# Antibody Fv variants against ribonuclease H

The binder covers a surface of ribonuclease H where helices bearing charged and aromatic side chains meet a strand and its neighbouring loops. All structures and binding effects here are computed predictions, with no experimental measurements behind them.

Target sequence: MNDSPKKVLIYTDGACSGNPGSGGYGTVLIYNNHRKELSGGFRLTTNNRMEMMAAIVGLETLTIKCAVTLYTDSRYLVDAITKGWAKKWKANGWKRNAKENAKNPDLWEKLLDLCSQHEVDFVWVKGHAGHQENEYCDRLAVRASQQTNLPSDEVYENKGIET

Starting Fv: VH: QVQLVQSGAEVKKPGASVKVSCKASGYTFTKHYMHWVRQAPGQGLEWMGYIYIILSDTNYHQNFKDRVTMTRDTSISTAYMELSRLRSDDTAVYYCARAMFPNTDRNPLDPWGQGTTVTVSS VL: DIVMSQSPSSLSASVGDRVTITCKSSQSVLYDGSLENPLAWYQQKPGKSPKLLIYWADELNSGVPDRFSGSGSGTDFTLTISSLQPEDFATYYCQQDLSGVTFGQGTKLEIK

Predicted structure:
Amino acid sequence: MNDSPKKVLIYTDGACSGNPGSGGYGTVLIYNNHRKELSGGFRLTTNNRMEMMAAIVGLETLTIKCAVTLYTDSRYLVDAITKGWAKKWKANGWKRNAKENAKNPDLWEKLLDLCSQHEVDFVWVKGHAGHQENEYCDRLAVRASQQTNLPSDEVYENKGIET
Amino acid sequence: QVQLVQSGAEVKKPGASVKVSCKASGYTFTKHYMHWVRQAPGQGLEWMGYIYIILSDTNYHQNFKDRVTMTRDTSISTAYMELSRLRSDDTAVYYCARAMFPNTDRNPLDPWGQGTTVTVSS
Amino acid sequence: DIVMSQSPSSLSASVGDRVTITCKSSQSVLYDGSLENPLAWYQQKPGKSPKLLIYWADELNSGVPDRFSGSGSGTDFTLTISSLQPEDFATYYCQQDLSGVTFGQGTKLEIK
Repeated sequence: MNDSPKKVLIYTDGACSGNPGSGGYGTVLIYNNHRKELSGGFRLTTNNRMEMMAAIVGLETLTIKCAVTLYTDSRYLVDAITKGWAKKWKANGWKRNAKENAKNPDLWEKLLDLCSQHEVDFVWVKGHAGHQENEYCDRLAVRASQQTNLPSDEVYENKGIET
Repeated sequence: QVQLVQSGAEVKKPGASVKVSCKASGYTFTKHYMHWVRQAPGQGLEWMGYIYIILSDTNYHQNFKDRVTMTRDTSISTAYMELSRLRSDDTAVYYCARAMFPNTDRNPLDPWGQGTTVTVSS
Repeated sequence: DIVMSQSPSSLSASVGDRVTITCKSSQSVLYDGSLENPLAWYQQKPGKSPKLLIYWADELNSGVPDRFSGSGSGTDFTLTISSLQPEDFATYYCQQDLSGVTFGQGTKLEIK
């Protein structure tokens, strides 16, 4: 008798006008026959931060341990997780090497914690290559980035003010 | 252990097609990209492209995009590379090679198949 | 394509020698955002398929002797064999995987 975690598909995309610039994320969750859409924007952020936020907000909606397949066109996100780089950076005090710090430690801490709560398989997809849900997430992200009165990405904007 | 076993040598005439198989074992076949690389006699390695097995996403080098098709059969853990409209300069050893890490295209290649010699002569 | 240029094209060396082989890319292969270099080194003996020695510029692949090492970042990379053994006579290739895949033209290492 096998009682497996519920299977969830998550599709994500981030967008940024400039880098840095106005940005947004789009996320679609599918489980059983249910569909949930999430999006949000920030007035000044980076493309990599929006790709990570798309994954984070999707995983944050899960209230029980799930088996997740997460599709993204972000090589930054997939490679850092799959190749063990993010865990290595965390174990090394968020340093990539003796001279340089890993970027986005605030989001990586959050994402790695979420990955510890679920069985998450990150899958890279080629952008704009006919993956309909990822293309839809791109439209959600772009739309979100174009809203008025976007909130601040506070950690990004306050970099250098550490306390 | 991870193994890639390729089909046997082929002799073809110009204008024909060849389809090389690559049977995988020892890992989750669907989660890894499969690359195809060829080597003409006395020459270096030439990347032809890849296929992501589970999604069937392909990326072909510009030099081959009009003539190459990469496919797979997940029921027998086998990847295929078909090259059409063969020319004499397509004479080479053709290798399959697995992306070392799953689910992403940027990868070192490990392991490689044993190679399949394709000879194109009139 | 990112062009990978190896130097030298060939060299002769004796068992016990320290040898170095260099690889230069036409543009930086440094992976933006992670600082990892998608640069690998392969060994190929006649009639055999390539074997992965080094990946990410300096990571030794499992089962590869520790006399092999890799270094470099950005555009300039080096493969070093600290004490050459008889089984090390082969052709060596570097490879980038940042944008598609390209290989260097190879360096043939011959016994003196």

Binder residues are marked HC (heavy chain) or LC (light chain), and unmarked residues belong to the target. Numbering runs sequentially along each chain.

## LC Leu35Gly and LC Pro38Leu

According to the structural model, glycine in place of LC Leu35 with leucine in place of LC Pro38 greatly increases binding. In CDR-L1, LC Gly35 gives up packing against Arg96 and Glu100, LC Leu38 grazes Trp85, and the LC Asp32 backbone gains a hydrogen bond to Arg96. The loop may settle more comfortably, through either replacement or both. This variant becomes the current lead.

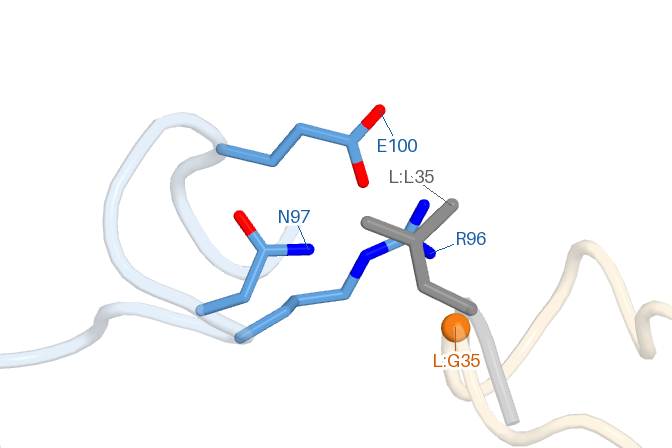
Glycine (orange) in place of LC Leu35 (gray), with target Arg96, Asn97 and Glu100 in blue. Here and below, any dashes link polar atoms that lie close in one sampled model; some don't hold up in repeat predictions, and the text doesn't count them.

## HC Asn103Ser and LC Glu36Tyr

Serine in place of HC Asn103 with tyrosine in place of LC Glu36 likely makes binding neither tighter nor looser than the current lead's. The serine, in CDR-H3, keeps the hydrogen bond to the Phe122 backbone but loses those to Asp121 and Trp124. LC Tyr36 rests on Trp85 as the glutamate does. New packing elsewhere against Val78 and Val123 may offset the losses. Neither replacement is kept.

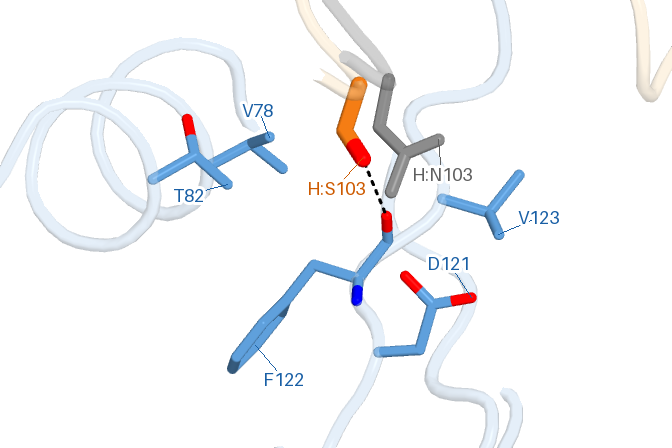
Serine in place of HC Asn103, with Asp121, Phe122 and Val123.

## HC Asp57Ile and HC Phe101Pro

With isoleucine in place of HC Asp57 and proline in place of HC Phe101, the binder is predicted to hold on far more loosely than the current lead. The original residues brush His131 and lie against Lys83, respectively. The variant cannot be placed reliably, so distortion of CDR-H3 by proline is only a possibility.

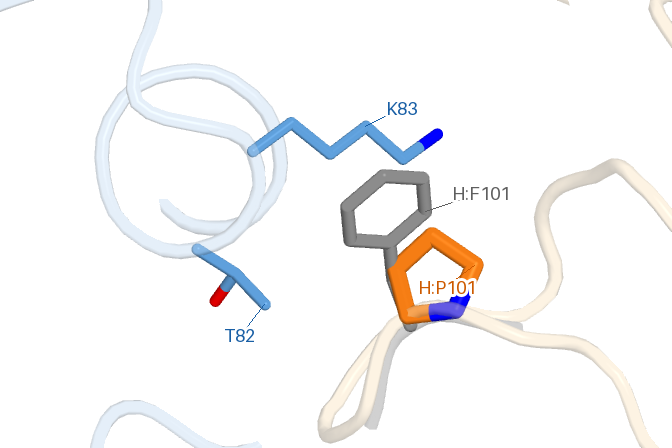
Proline in place of HC Phe101, overlaid on the earlier design's pose, with Thr82 and Lys83.

## HC Thr104Lys and LC Ser34Leu

The computed effect of lysine in place of HC Thr104 and leucine in place of LC Ser34 is strongly negative. In the current lead, the threonine hydrogen-bonds to Asp79 and the serine sits against Trp85. Longer side chains may crowd either site, but no dependable bound structure emerges to show this.

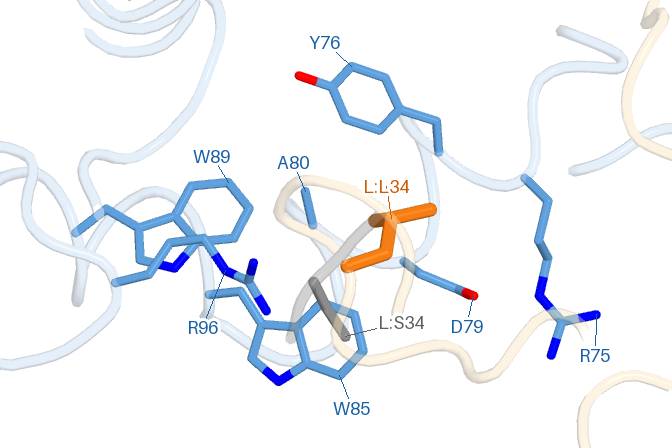
Leucine in place of LC Ser34, with Tyr76, Trp85 and Trp89.

## HC Phe101Trp and HC Arg106Ala

In the model, tryptophan in place of HC Phe101 with alanine in place of HC Arg106 sharply decreases binding. Both original residues contact Lys83, and the arginine also lies against Arg75 despite their like charges. The variant's binding position is uncertain; added bulk, lost packing or both could be responsible.

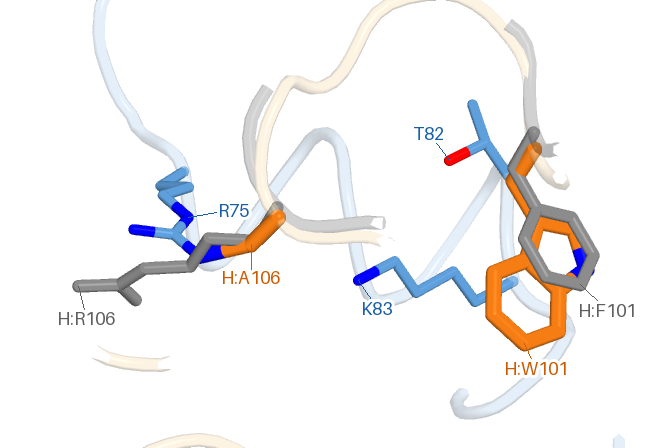
Tryptophan in place of HC Phe101 and alanine in place of HC Arg106, with Arg75, Thr82 and Lys83.

## HC Pro102Asp and LC Gly35Ile

Aspartate in place of HC Pro102 with isoleucine in place of LC Gly35 likely makes a much looser binder. Where the proline skims Thr82, the aspartate brings negative charge near Asp121. The salt bridge from HC Lys31 to Asp121 disappears, as do backbone hydrogen bonds with Trp124 and Arg96. Repulsion and these losses plausibly outweigh the isoleucine's new packing against Trp85 and Trp89.

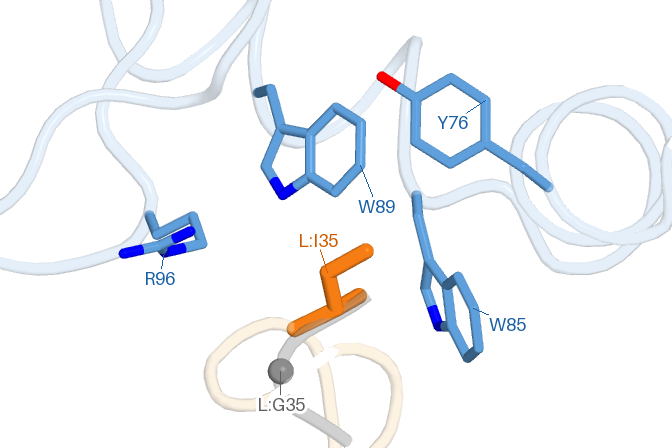
Isoleucine in place of LC Gly35, with Trp85, Trp89 and Arg96.

## HC Tyr52His

With histidine in place of HC Tyr52, the binder is expected to grip more tightly than the current lead. This CDR-H2 position loses most of its contact with Val123, and LC Tyr31 loses its hydrogen bond to Asp79. However, HC Leu55 now meets Val125 and His131, and HC Asp57 hydrogen-bonds to His131, suggesting that the smaller ring lets its neighbours approach. The replacement is carried forward.

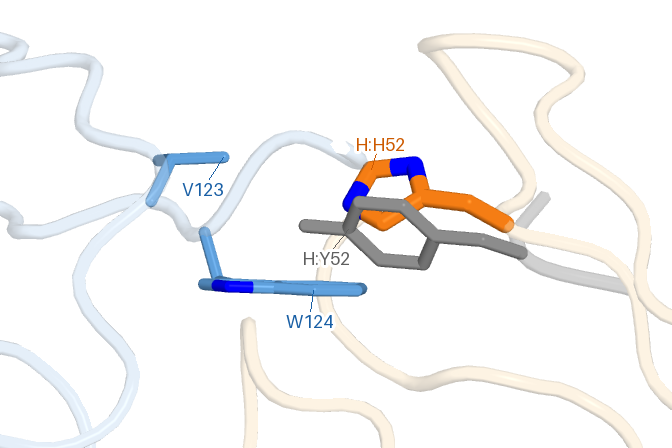
Histidine in place of HC Tyr52, with Val123 and Trp124.

## HC Asn103Val and LC Asp32Tyr

The predicted effect of valine in place of HC Asn103 and tyrosine in place of LC Asp32 is strongly negative. Valine nestles between helix and strand but loses the hydrogen bonds to Asp121, Phe122 and Trp124. Tyrosine forfeits the aspartate's salt bridges to Arg96 and Lys103. Nonpolar packing seems a poor substitute for these polar links.

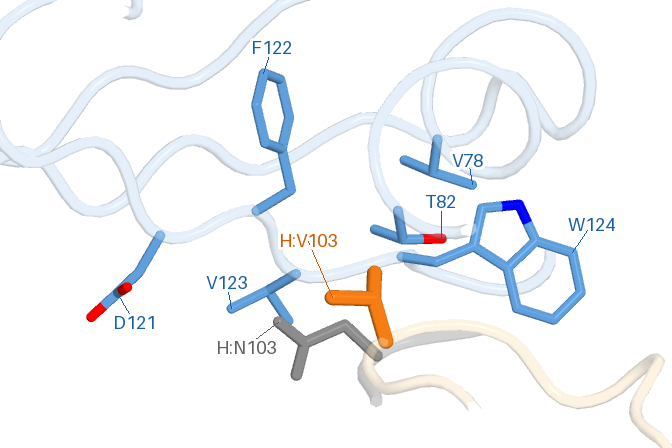
Valine in place of HC Asn103, with Val78, Thr82 and Asp121 through Trp124.

## HC Arg106Ser and LC Trp56Ser

According to the model, serine in place of both HC Arg106 and LC Trp56 greatly decreases binding. HC Ser106 keeps its backbone hydrogen bond to Lys83 but leaves Arg75, while CDR-L2 loses the tryptophan's contact with Lys83 and Trp85. Lost packing probably costs more than relieving the like charges saves.

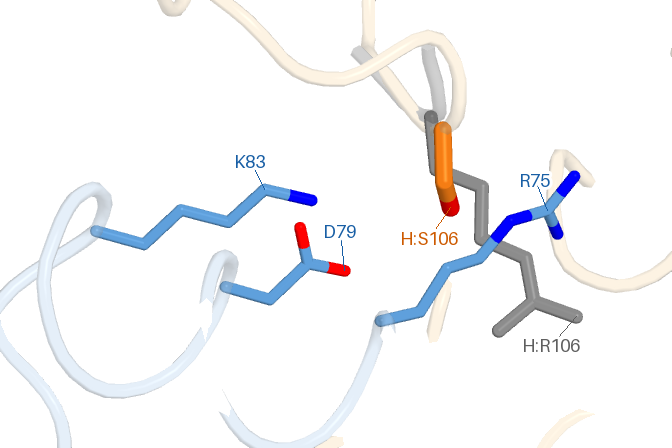
Serine in place of HC Arg106, with Arg75, Asp79 and Lys83.

## HC Phe101Leu

Leucine in place of HC Phe101 likely makes the binder looser than the current lead. Both side chains rest against Lys83, so the contacts do not explain the result. A flat ring may simply cover the lysine's hydrocarbon stem better.

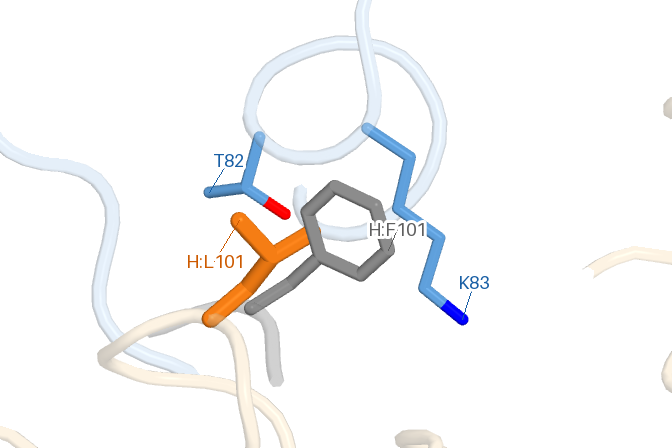
Leucine in place of HC Phe101, with Thr82 and Lys83.

## HC Asn103Phe and LC Asp32Trp

With phenylalanine in place of HC Asn103 and tryptophan in place of LC Asp32, the modelled hold is looser than the current lead's. Phenylalanine preserves backbone pairing with Trp124 but cannot supply the side-chain hydrogen bonds to Asp121 and Phe122. Tryptophan leans on Lys103 without the aspartate's salt bridges. Either polar loss could matter.

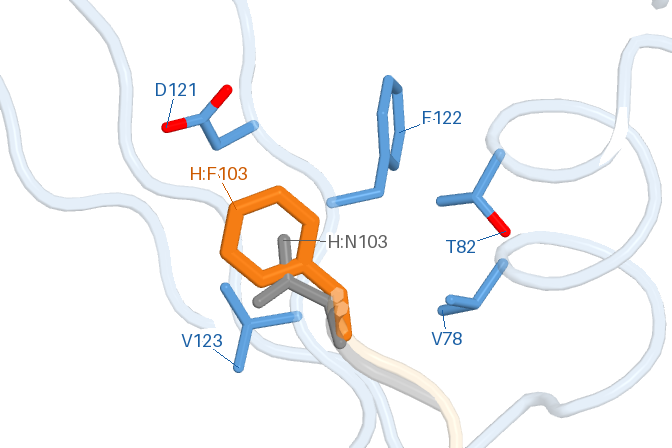
Phenylalanine in place of HC Asn103, with Thr82, Asp121, Phe122 and Val123.

## HC Tyr33Phe and LC Ser34Val

The computed effect of phenylalanine in place of HC Tyr33 and valine in place of LC Ser34 is positive. The phenylalanine, in CDR-H1, settles against Trp124, which the tyrosine hardly reaches. Valine extends the serine's Trp85 contact to Tyr76 and Trp89. LC Tyr31 regains its bond to Asp79, although LC Asp32 loses its Lys103 salt bridge and backbone bond to Arg96. Better burial of aromatic surface is a plausible cause, and both replacements join the current lead.

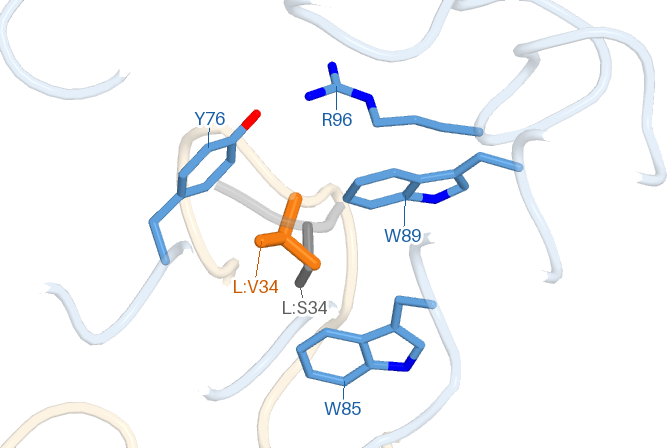
Valine in place of LC Ser34, with Tyr76, Trp85 and Trp89.

## HC Phe33Trp and LC Gly35Trp

In the model, tryptophan in place of both HC Phe33 and LC Gly35 decreases binding. HC Trp33 still meets Trp124, and LC Trp35 adds packing against Arg96 and Glu100, but the HC Thr58 backbone loses its hydrogen bond to Lys126. The bulk may strain the fit.

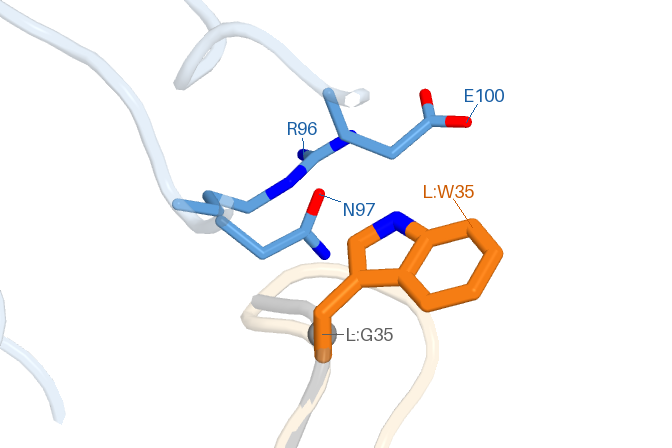
Tryptophan in place of LC Gly35, with Arg96, Asn97 and Glu100.

## HC His52Ser and LC Gly33Asp

Serine in place of HC His52 with aspartate in place of LC Gly33 likely leaves binding about as tight as before. Serine drops faint contacts with Val123 and Trp124. Aspartate trades a backbone bond to Arg96 for a hydrogen bond to Asn48, contact with Tyr76 and a salt bridge to Lys103. Gains and losses appear to cancel, and the current lead stands.

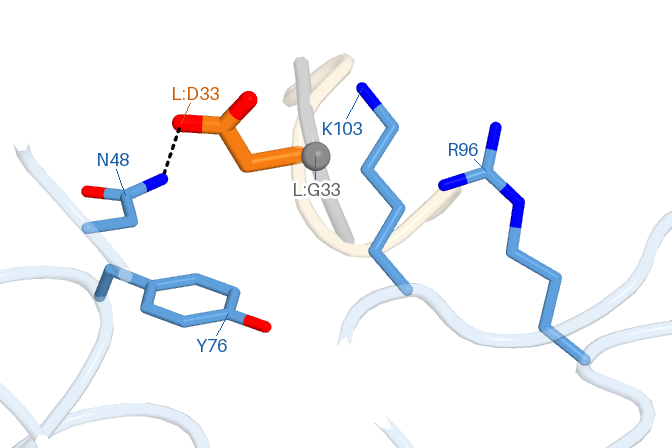
Aspartate in place of LC Gly33, with Asn48, Tyr76, Arg96 and Lys103.

## The resulting design and the target's preferences

The best design combines HC Phe33, HC His52, LC Val34, LC Gly35 and LC Leu38. It is predicted to bind far better than the start, with a confidently modelled interface.

Final Fv: VH: QVQLVQSGAEVKKPGASVKVSCKASGYTFTKHFMHWVRQAPGQGLEWMGYIHIILSDTNYHQNFKDRVTMTRDTSISTAYMELSRLRSDDTAVYYCARAMFPNTDRNPLDPWGQGTTVTVSS VL: DIVMSQSPSSLSASVGDRVTITCKSSQSVLYDGVGENLLAWYQQKPGKSPKLLIYWADELNSGVPDRFSGSGSGTDFTLTISSLQPEDFATYYCQQDLSGVTFGQGTKLEIK

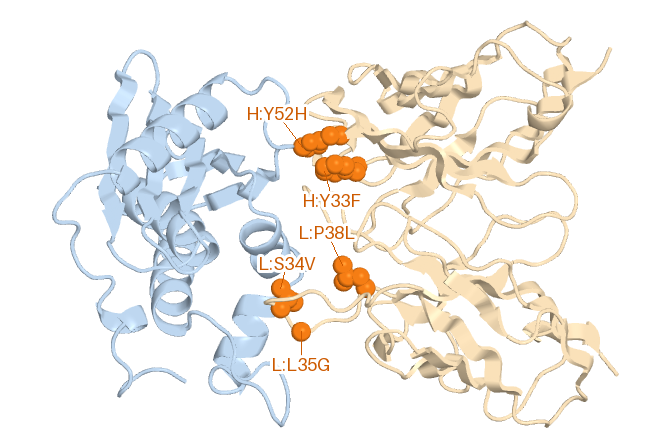
The final complex, with the target pale blue, the binder pale orange and side chains that differ from the start as orange spheres.

Along the target's strand, the predictions favor a small hydrogen-bonding residue at HC 103, with HC Lys31 pairing with Asp121 and HC Phe33 against Trp124. On the helices, HC Thr104 and LC Tyr31 bond to Asp79, HC Asp105 and HC Arg106 meet Arg75, and the rings of HC Phe101 and LC Trp56 cover Lys83. Compact, nonpolar LC Val34 suits the patch formed by Tyr76, Trp85 and Trp89.

Only two preferences rest on single replacements: histidine over tyrosine at HC 52, and phenylalanine over leucine at HC 101. Less directly, the paired predictions argue against negative charge near Asp121, bulk at LC 35 or HC 104, hydrophobic replacements for HC Asn103 and LC Asp32, and trimming HC Arg106 and LC Trp56.